The target is a DUF2795 domain-containing protein from Actinomycetes, possibly just one domain of it.

Target sequence: MIASWTSVQPFPHVRVELSIVTVTRIEIADAVEDAFDAPPASKEDLLAWATANSARVEVLETLGRLPDTSFRSLRELWAHLSGVPVGD

The starting design is a 65-residue minibinder: SNPNNFFLLSFTYSILYNIMKRAKGKGSKRTEKLIARFKEQFAKAGMAEEFEAMLASIKERIAQQ

Modelled complex:
Amino acid sequence: MIASWTSVQPFPHVRVELSIVTVTRIEIADAVEDAFDAPPASKEDLLAWATANSARVEVLETLGRLPDTSFRSLRELWAHLSGVPVGD
Amino acid sequence: SNPNNFFLLSFTYSILYNIMKRAKGKGSKRTEKLIARFKEQFAKAGMAEEFEAMLASIKERIAQQ
């Protein structure tokens, strides 16, 4: 049972890059702010901009929870995303 | 060669088709900016030619309606 595993981790950085960080409202805003250059923005517009900005899958999943309607501003999103923290 | 790249291309086709169809006949700076952002992403992924072909296909499809 002795540690033959200690030298077998050639990829120590892979785990650090993903899924540690909770999705925040700041992260969502950064992903979709360009959609509001010409309001209103539909849910489809938000998903398009988040995708084009290479948002991680967790952001896309969070946006997927929005109702299929149009939004006049970033502020309107938060009523539908009450469980998402603001972030630091 | 990467199957995730083909899924991304297919997903992007659906997104851009719907957005560009909705913007048809109206100047849309936001839509042009979005296309440019996707073009940048696909170029970084080594898929610039595939993206341009996809865009041409979308434009032709919309024009036939």
């Amino acid at each position: 049972m002795i540690a033959s595993w200690t030298s077998v981790q050639p990829f120590p950085h892979v785990r650090v890059e993903l899924s540690i960080v909770t999705v925040t409202r700041i992260e969502i805003a950064d992903a979709v702010e360009d959609a509001f250059d010409a309001p209103p923005a539909s849910k489809e517009d938000l998903l398009a901009w988040a995708t084009a900005n290479s948002a991680r899958v967790e952001v896309l999943e969070t946006l997927g929870r929005l109702p299929d309607t149009s939004f006049r501003s970033l502020r309107e999103l938060w009523a539908h995303l009450s469980g998402v923290p603001v972030g630091d | 060669s990467n199957p995730n790249n083909f899924f991304l291309l297919s997903f992007t086709y659906s997104i851009l088709y719907n957005i560009m169809k909705r913007a048809k006949g109206k100047g849309s700076k936001r839509t042009e900016k979005l296309i440019a952002r996707f073009k940048e992403q696909f170029a970084k992924a080594g898929m610039a030619e595939e993206f341009e072909a996809m865009l041409a296909s979308i434009k032709e499809r919309i024009a036939q309606q």

The site is mostly helical. Target Ala48, Trp49 and Ala52 form a nonpolar patch, bordered by acidic Asp34, Asp37, Glu44 and Asp45 and polar Ser42, Asn53 and Ser54. Two binder helices face it.

All structures and binding effects described here are computed, not measured. Each candidate makes swaps in the best binder so far, the current lead.

## Candidate 1

Ile15, in the binder's first helix, rests against target Ala48 and Thr51. What does Ile15→Asn do?

Prediction: The ranking is about level, and the starting design stays. Asn15 keeps only the Ala48 contact, while binder Lys44 meets target His13. A fully nonpolar side chain seems optional here.

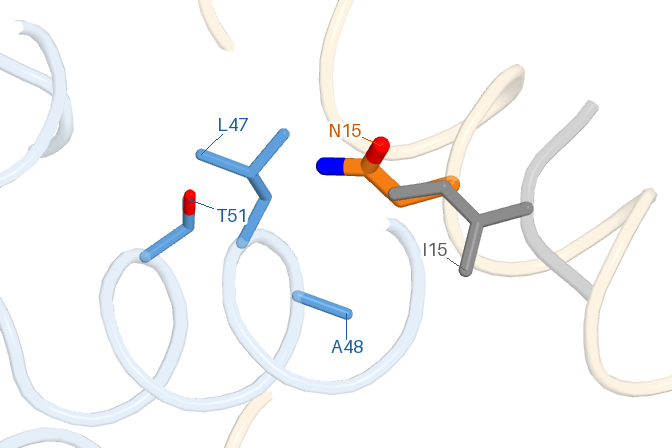
Ile15→Asn beside target Leu47, Ala48 and Thr51, with the old side chain gray, the new orange and the target blue. Only one of the repeated predictions is pictured each time, with dashes for its possible hydrogen bonds; only those that persist from model to model count as bonds in the text.

## Candidate 2

In the second helix, Lys33 forms salt bridges with target Asp34 and Asp37, Leu34 covers Ala48 and Trp49, and Gln41 hydrogen-bonds to Ser54 and the Ala52 backbone. What follows from Lys33→Glu, Leu34→Lys and Gln41→Arg?

Prediction: The candidate ranks far worse, with no reliable placement on the target. Charge repulsion at 33 or a buried charge at 34 could be responsible.

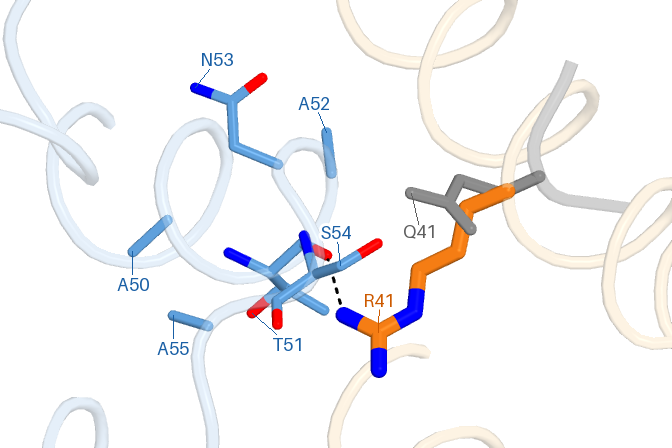
Gln41→Arg near target Ala52, Asn53 and Ser54.

## Candidate 3

Binder Phe11, in the first helix, touches target Thr51, while Ile15 and Leu34 share target Ala48. How do Phe11→Gln, Ile15→Met and Leu34→Trp fare?

Prediction: The effect is strongly negative, and the binding geometry becomes uncertain. Tryptophan may crowd the patch, though no swap is isolated.

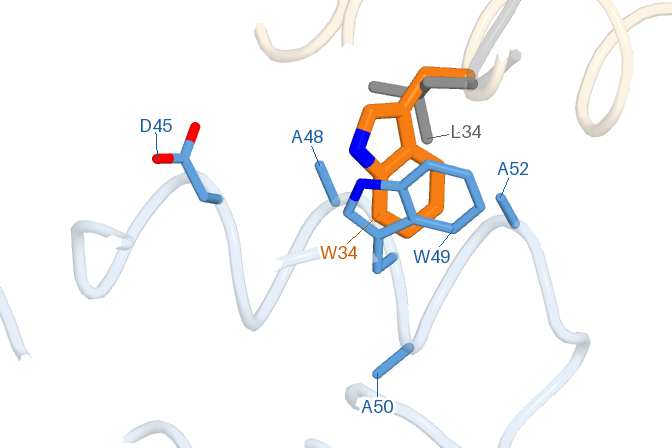
Leu34→Trp laid onto the earlier pose, near target Ala48, Trp49 and Ala52.

## Candidate 4

Second-helix Arg37 pairs with target Asp34, hydrogen-bonds to Asn53 and lies against Trp49 and Ala52. What comes of Arg37→Gln?

Prediction: The modelled interface deteriorates. Gln37 retains the packing but loses both polar links, probably because it is shorter and uncharged.

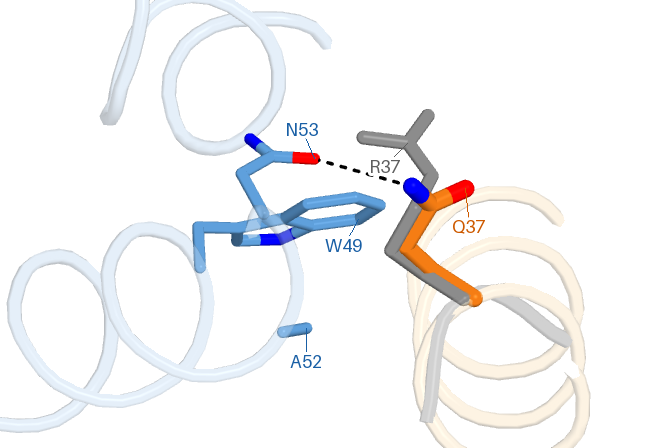
Arg37→Gln near target Trp49, Ala52 and Asn53, with the old binder superposed on the new pose.

## Candidate 5

First-helix Leu8 has no steady partner, Lys33 reaches target Asp34, Asp37 and Trp49, and Gln41 bonds to target Ala52 and Ser54. What about Leu8→Gln, Lys33→Gly and Gln41→Val?

Prediction: This scores far below the current lead. Gln8 stays unengaged, Gly33 only grazes Trp49 and Val41 hardly reaches Ala52. The binder shifts, and its Arg30 loses a hydrogen bond to target Ala35. Lost polar links and a helix loosened by glycine may both contribute.

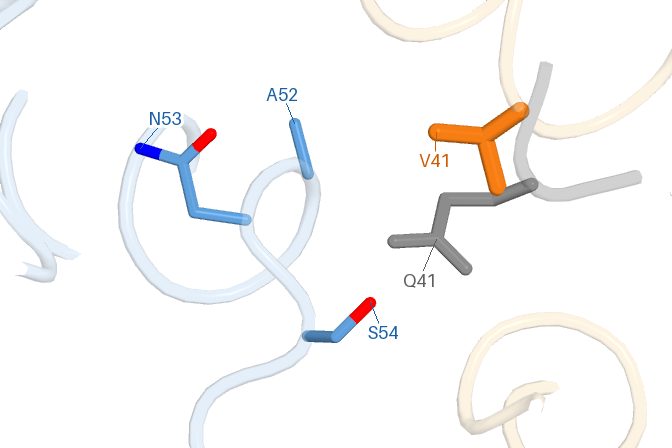
Gln41→Val beside target Ala52, Asn53 and Ser54.

## Candidate 6

Gly27 sits in a binder loop without lasting target contact. Does Gly27→Leu matter?

Prediction: The candidate ranks better and becomes the current lead. Leu27 has no steady partner either, and binder Arg22 loses its salt bridge to target Glu44, so the contacts do not explain the gain.

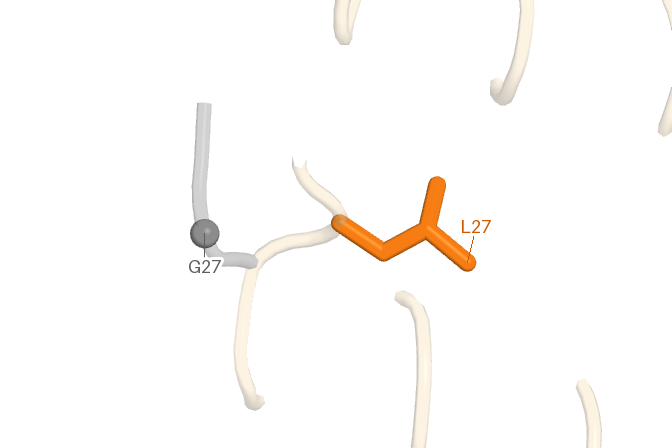
Gly27→Leu, with the old binder laid onto the new pose and no target residue close enough to draw.

## Candidate 7

Binder Ile15 now touches target Ala48, Lys33 pairs with Asp34 and Asp37, and second-helix Phe38 covers target Ala48, Thr51 and Ala52. Where do Ile15→Met, Lys33→Met and Phe38→Asp rank?

Prediction: They rank far worse, and no dependable pose emerges. Burying aspartate against nonpolar residues is one plausible cause, and removing lysine's charge is another.

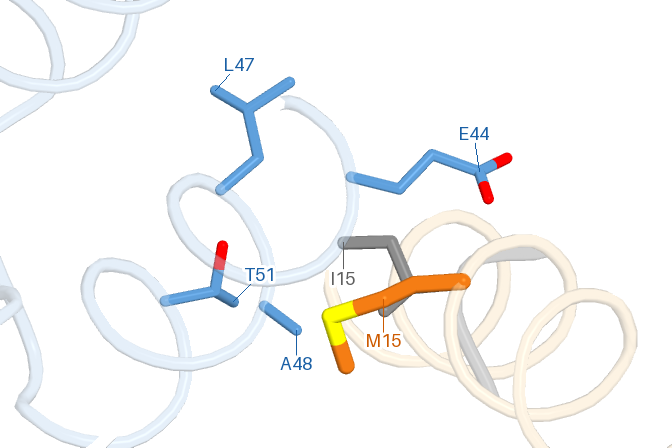
Ile15→Met laid onto the earlier pose, near target Glu44, Leu47, Ala48 and Thr51.

## Candidate 8

What if Phe38→Val alone replaces the ring covering target Ala48, Thr51 and Ala52?

Prediction: The modelled interface deteriorates sharply. Val38 reaches only Ala52, although binder Ile15 picks up target Leu47. Valine is probably too short to fill the space, and it also suits helices poorly.

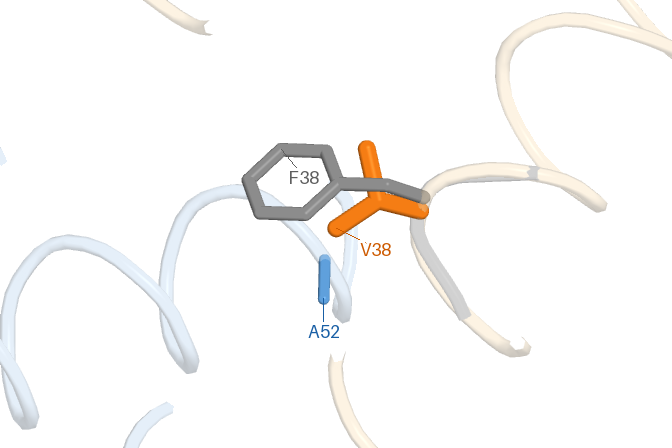
Phe38→Val beside target Ala52, with the old binder superposed on the new pose.

## Candidate 9

Second-helix Arg30 bonds to the target backbone at Ala35, Ala38 and Pro40, touches Trp49 and pairs with Asp45. Binder Phe38 covers the patch, and Lys44 has no steady partner. What do Arg30→His, Phe38→Leu and Lys44→Arg bring?

Prediction: The effect is positive, and all three join Leu27 in the current lead. His30 bonds to the target's Asp34 backbone and nestles against Ala35, Ala38 and Trp49. Leu38 contacts target Thr51 and Ala52, and Arg44 brushes Ser54.

Binder Phe11 leaves target Thr51 and, with Ile15, meets Leu47, while Lys33 loses both salt bridges. A better fit may outweigh the lost charge pairs, but this comparison credits no single swap.

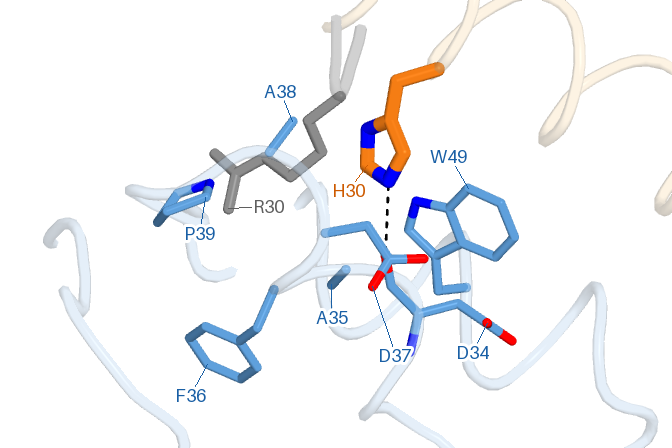
Arg30→His among target Asp34, Ala35, Ala38 and Trp49.

## Candidate 10

First-helix Ile19 leans on target Glu44. How does Ile19→Gln compare?

Prediction: It scores far below the current lead. Gln19 hydrogen-bonds to target Asp45 and binder Lys33 regains Asp34, but the pose moves and binder Arg22 loses target Ser42. The new bond may favor a poorer alignment.

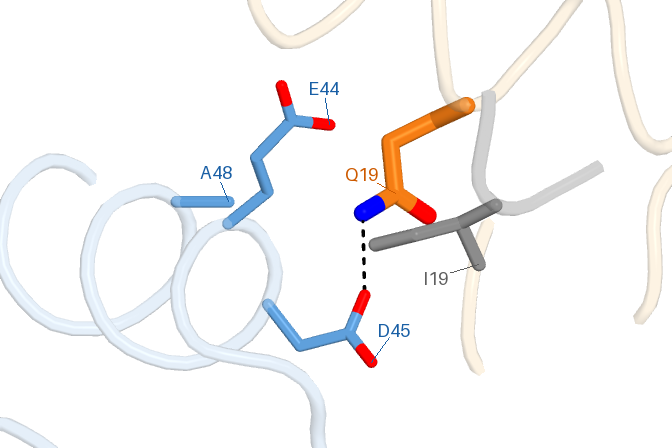
Ile19→Gln near target Glu44, Asp45 and Ala48.

## Candidate 11

Binder Phe11 touches target Leu47, Leu34 covers Ala48 and Trp49, and Gln41 bonds to Ser54. What happens with Phe11→Glu, Leu34→Phe and Gln41→Tyr?

Prediction: The candidate ranks much worse and cannot be placed with confidence. Extra bulk at 34, or negative charge facing an acidic site, might explain it.

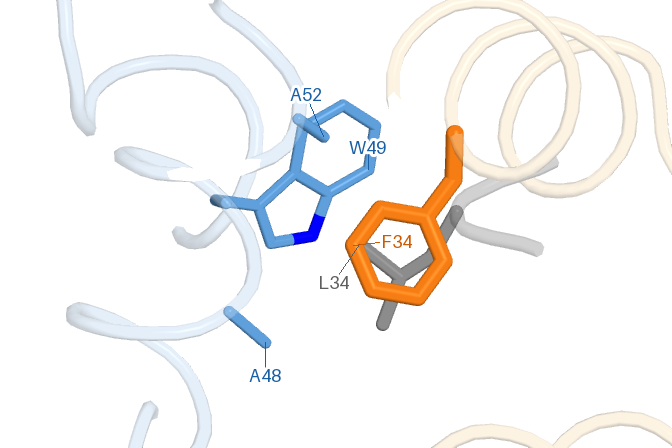
Leu34→Phe beside target Ala48, Trp49 and Ala52.

## Candidate 12

Binder His30 bonds to the target's Asp34 backbone and contacts Ala35, Ala38 and Trp49. What does the reversal His30→Arg do?

Prediction: The effect is negative. Arg30 recovers its backbone bonds and its salt bridge to target Asp45, and binder Lys33 regains both of its own. Histidine is thus preferred in this setting, perhaps because it fits compactly and exposed salt bridges add little.

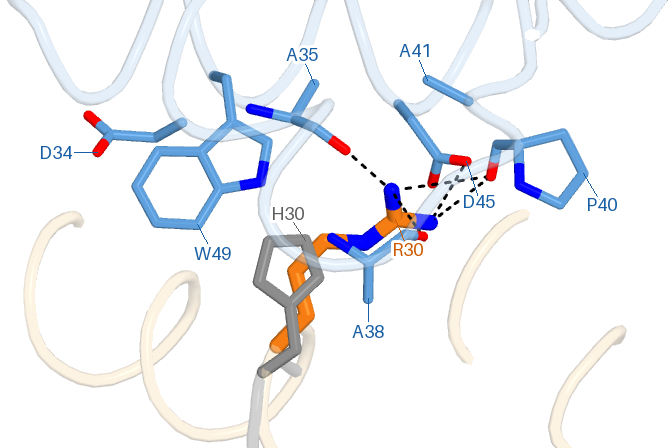
His30→Arg among target Asp34, Ala35, Ala38, Pro40, Asp45 and Trp49.

## Candidate 13

First-helix Asn4 lacks a steady contact, Ile19 touches target Glu44, and Gln41 bonds to target Ser54. How do Asn4→Val, Ile19→Tyr and Gln41→Trp perform?

Prediction: The modelled interface deteriorates greatly. Val4 meets target Pro10, Tyr19 bonds to Asp45 and Trp49, and Trp41 rests on Ser54. Binder Lys33 regains target Asp34, but Arg22 loses Ser42 and Arg37 leaves Trp49. The large rings may displace useful contacts.

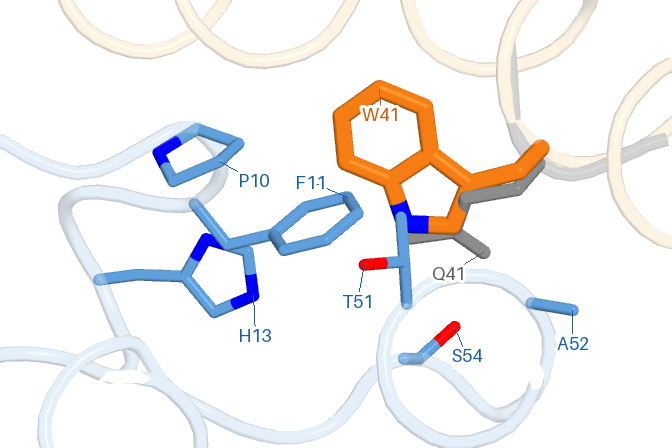
Gln41→Trp near target Pro10, His13, Thr51, Ala52 and Ser54.

## Candidate 14

Binder Arg37 engages target Asp34, Trp49 and Asn53. What is the effect of Arg37→Lys?

Prediction: It is roughly neutral, so arginine stays. Lys37 loses the salt bridge but keeps the Asn53 hydrogen bond and lies against Trp49 and Ala52. Since glutamine ranks worse, that bond or the positive charge may matter more than pairing with Asp34.

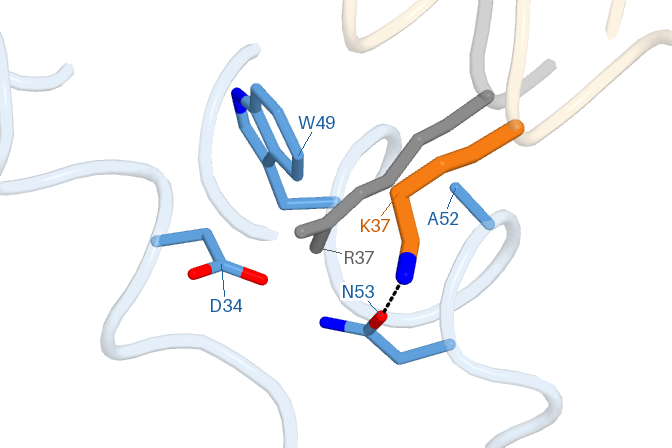
Arg37→Lys beside target Asp34, Trp49, Ala52 and Asn53.

## Candidate 15

Binder Ile15 contacts target Leu47 and Ala48. Where does Ile15→Leu land?

Prediction: It ranks alongside the current lead and is not kept. Leu15 holds both contacts and adds target Glu44. As with asparagine, the position appears tolerant.

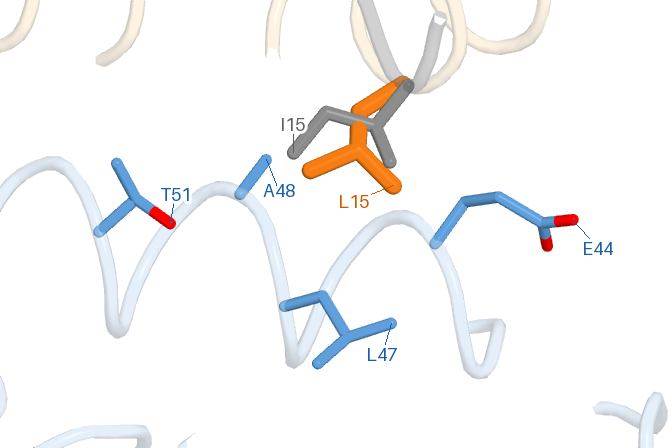
Ile15→Leu near target Glu44, Leu47, Ala48 and Thr51.

## Candidate 16

Binder Gln41 hydrogen-bonds to target Ser54. What does Gln41→Lys change?

Prediction: The ranking hardly moves, and glutamine remains. Lys41 adds contact with target Thr51 and preserves the Ser54 bond, which likely makes it an adequate substitute.

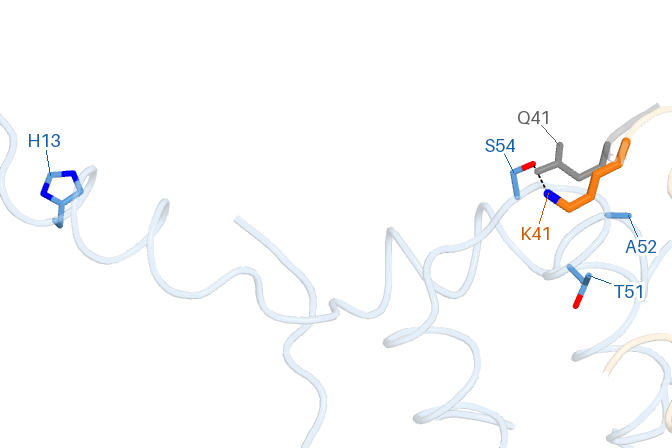
Gln41→Lys beside target His13, Thr51, Ala52 and Ser54.

## Candidate 17

Binder Leu34 sits against target Ala48 and Trp49. How does Leu34→Trp fare alone?

Prediction: The effect is strongly negative. Trp34 adds target Ala52 and a bond to the Ala48 backbone, and binder Lys33 regains Asp34. However, binder Ile19 and Arg22 lose target Glu44 and Ser42, respectively. The bulky ring probably pries the first helix away.

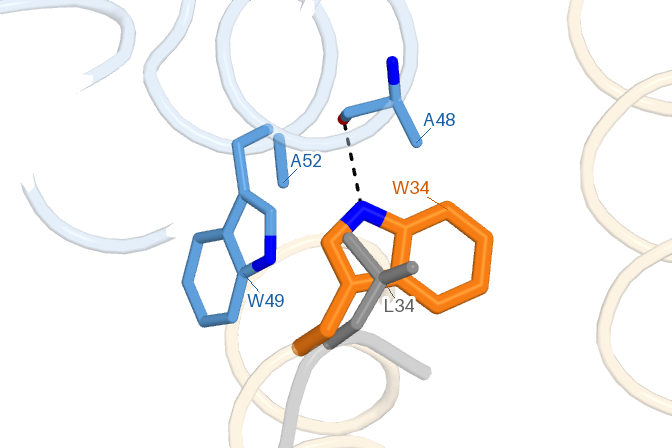
Leu34→Trp against target Ala48, Trp49 and Ala52.

## What the predictions favor

Candidate 9 is the overall best, carrying Gly27→Leu, Arg30→His, Phe38→Leu and Lys44→Arg. It ranks far better than the start, with a confidently predicted interface.

Final sequence: SNPNNFFLLSFTYSILYNIMKRAKGKLSKHTEKLIARLKEQFARAGMAEEFEAMLASIKERIAQQ

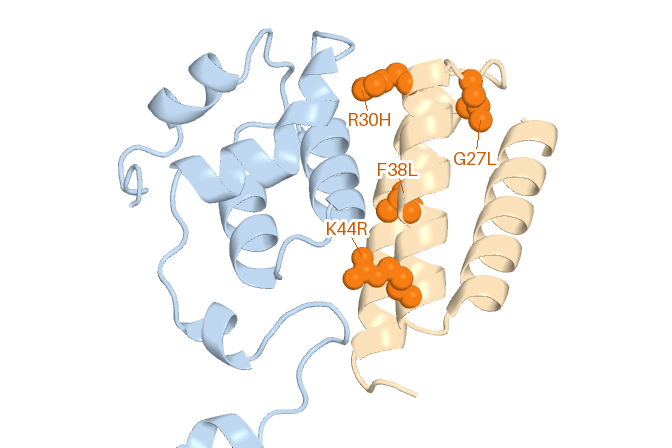
The final complex, with the target pale blue, the binder pale orange and the changed side chains as orange spheres.

The predictions favor nonpolar side chains of the right size over the target's Ala48, Trp49 and Ala52 patch: leucine at binder position 34, and leucine or phenylalanine at 38. Around them, they favor histidine at 30, arginine or lysine at 37 to reach target Asn53, and glutamine or lysine at 41 to reach target Ser54. Leucine in the loop at 27 helps for reasons that remain unclear.

On the first helix, Phe11 and the tolerant position 15 cover target Leu47, and isoleucine is preferred at 19. Binder Asn18 bonds to target Glu44, and Arg22 to target Ser42 and Asp45, though neither is tested by a swap.

The predictions disfavor tryptophan at 34, valine at 38, and glutamine at 19 or 37. Extra contacts alone are a poor guide: several candidates that gain them while losing the bond between binder Arg22 and target Ser42 rank far worse.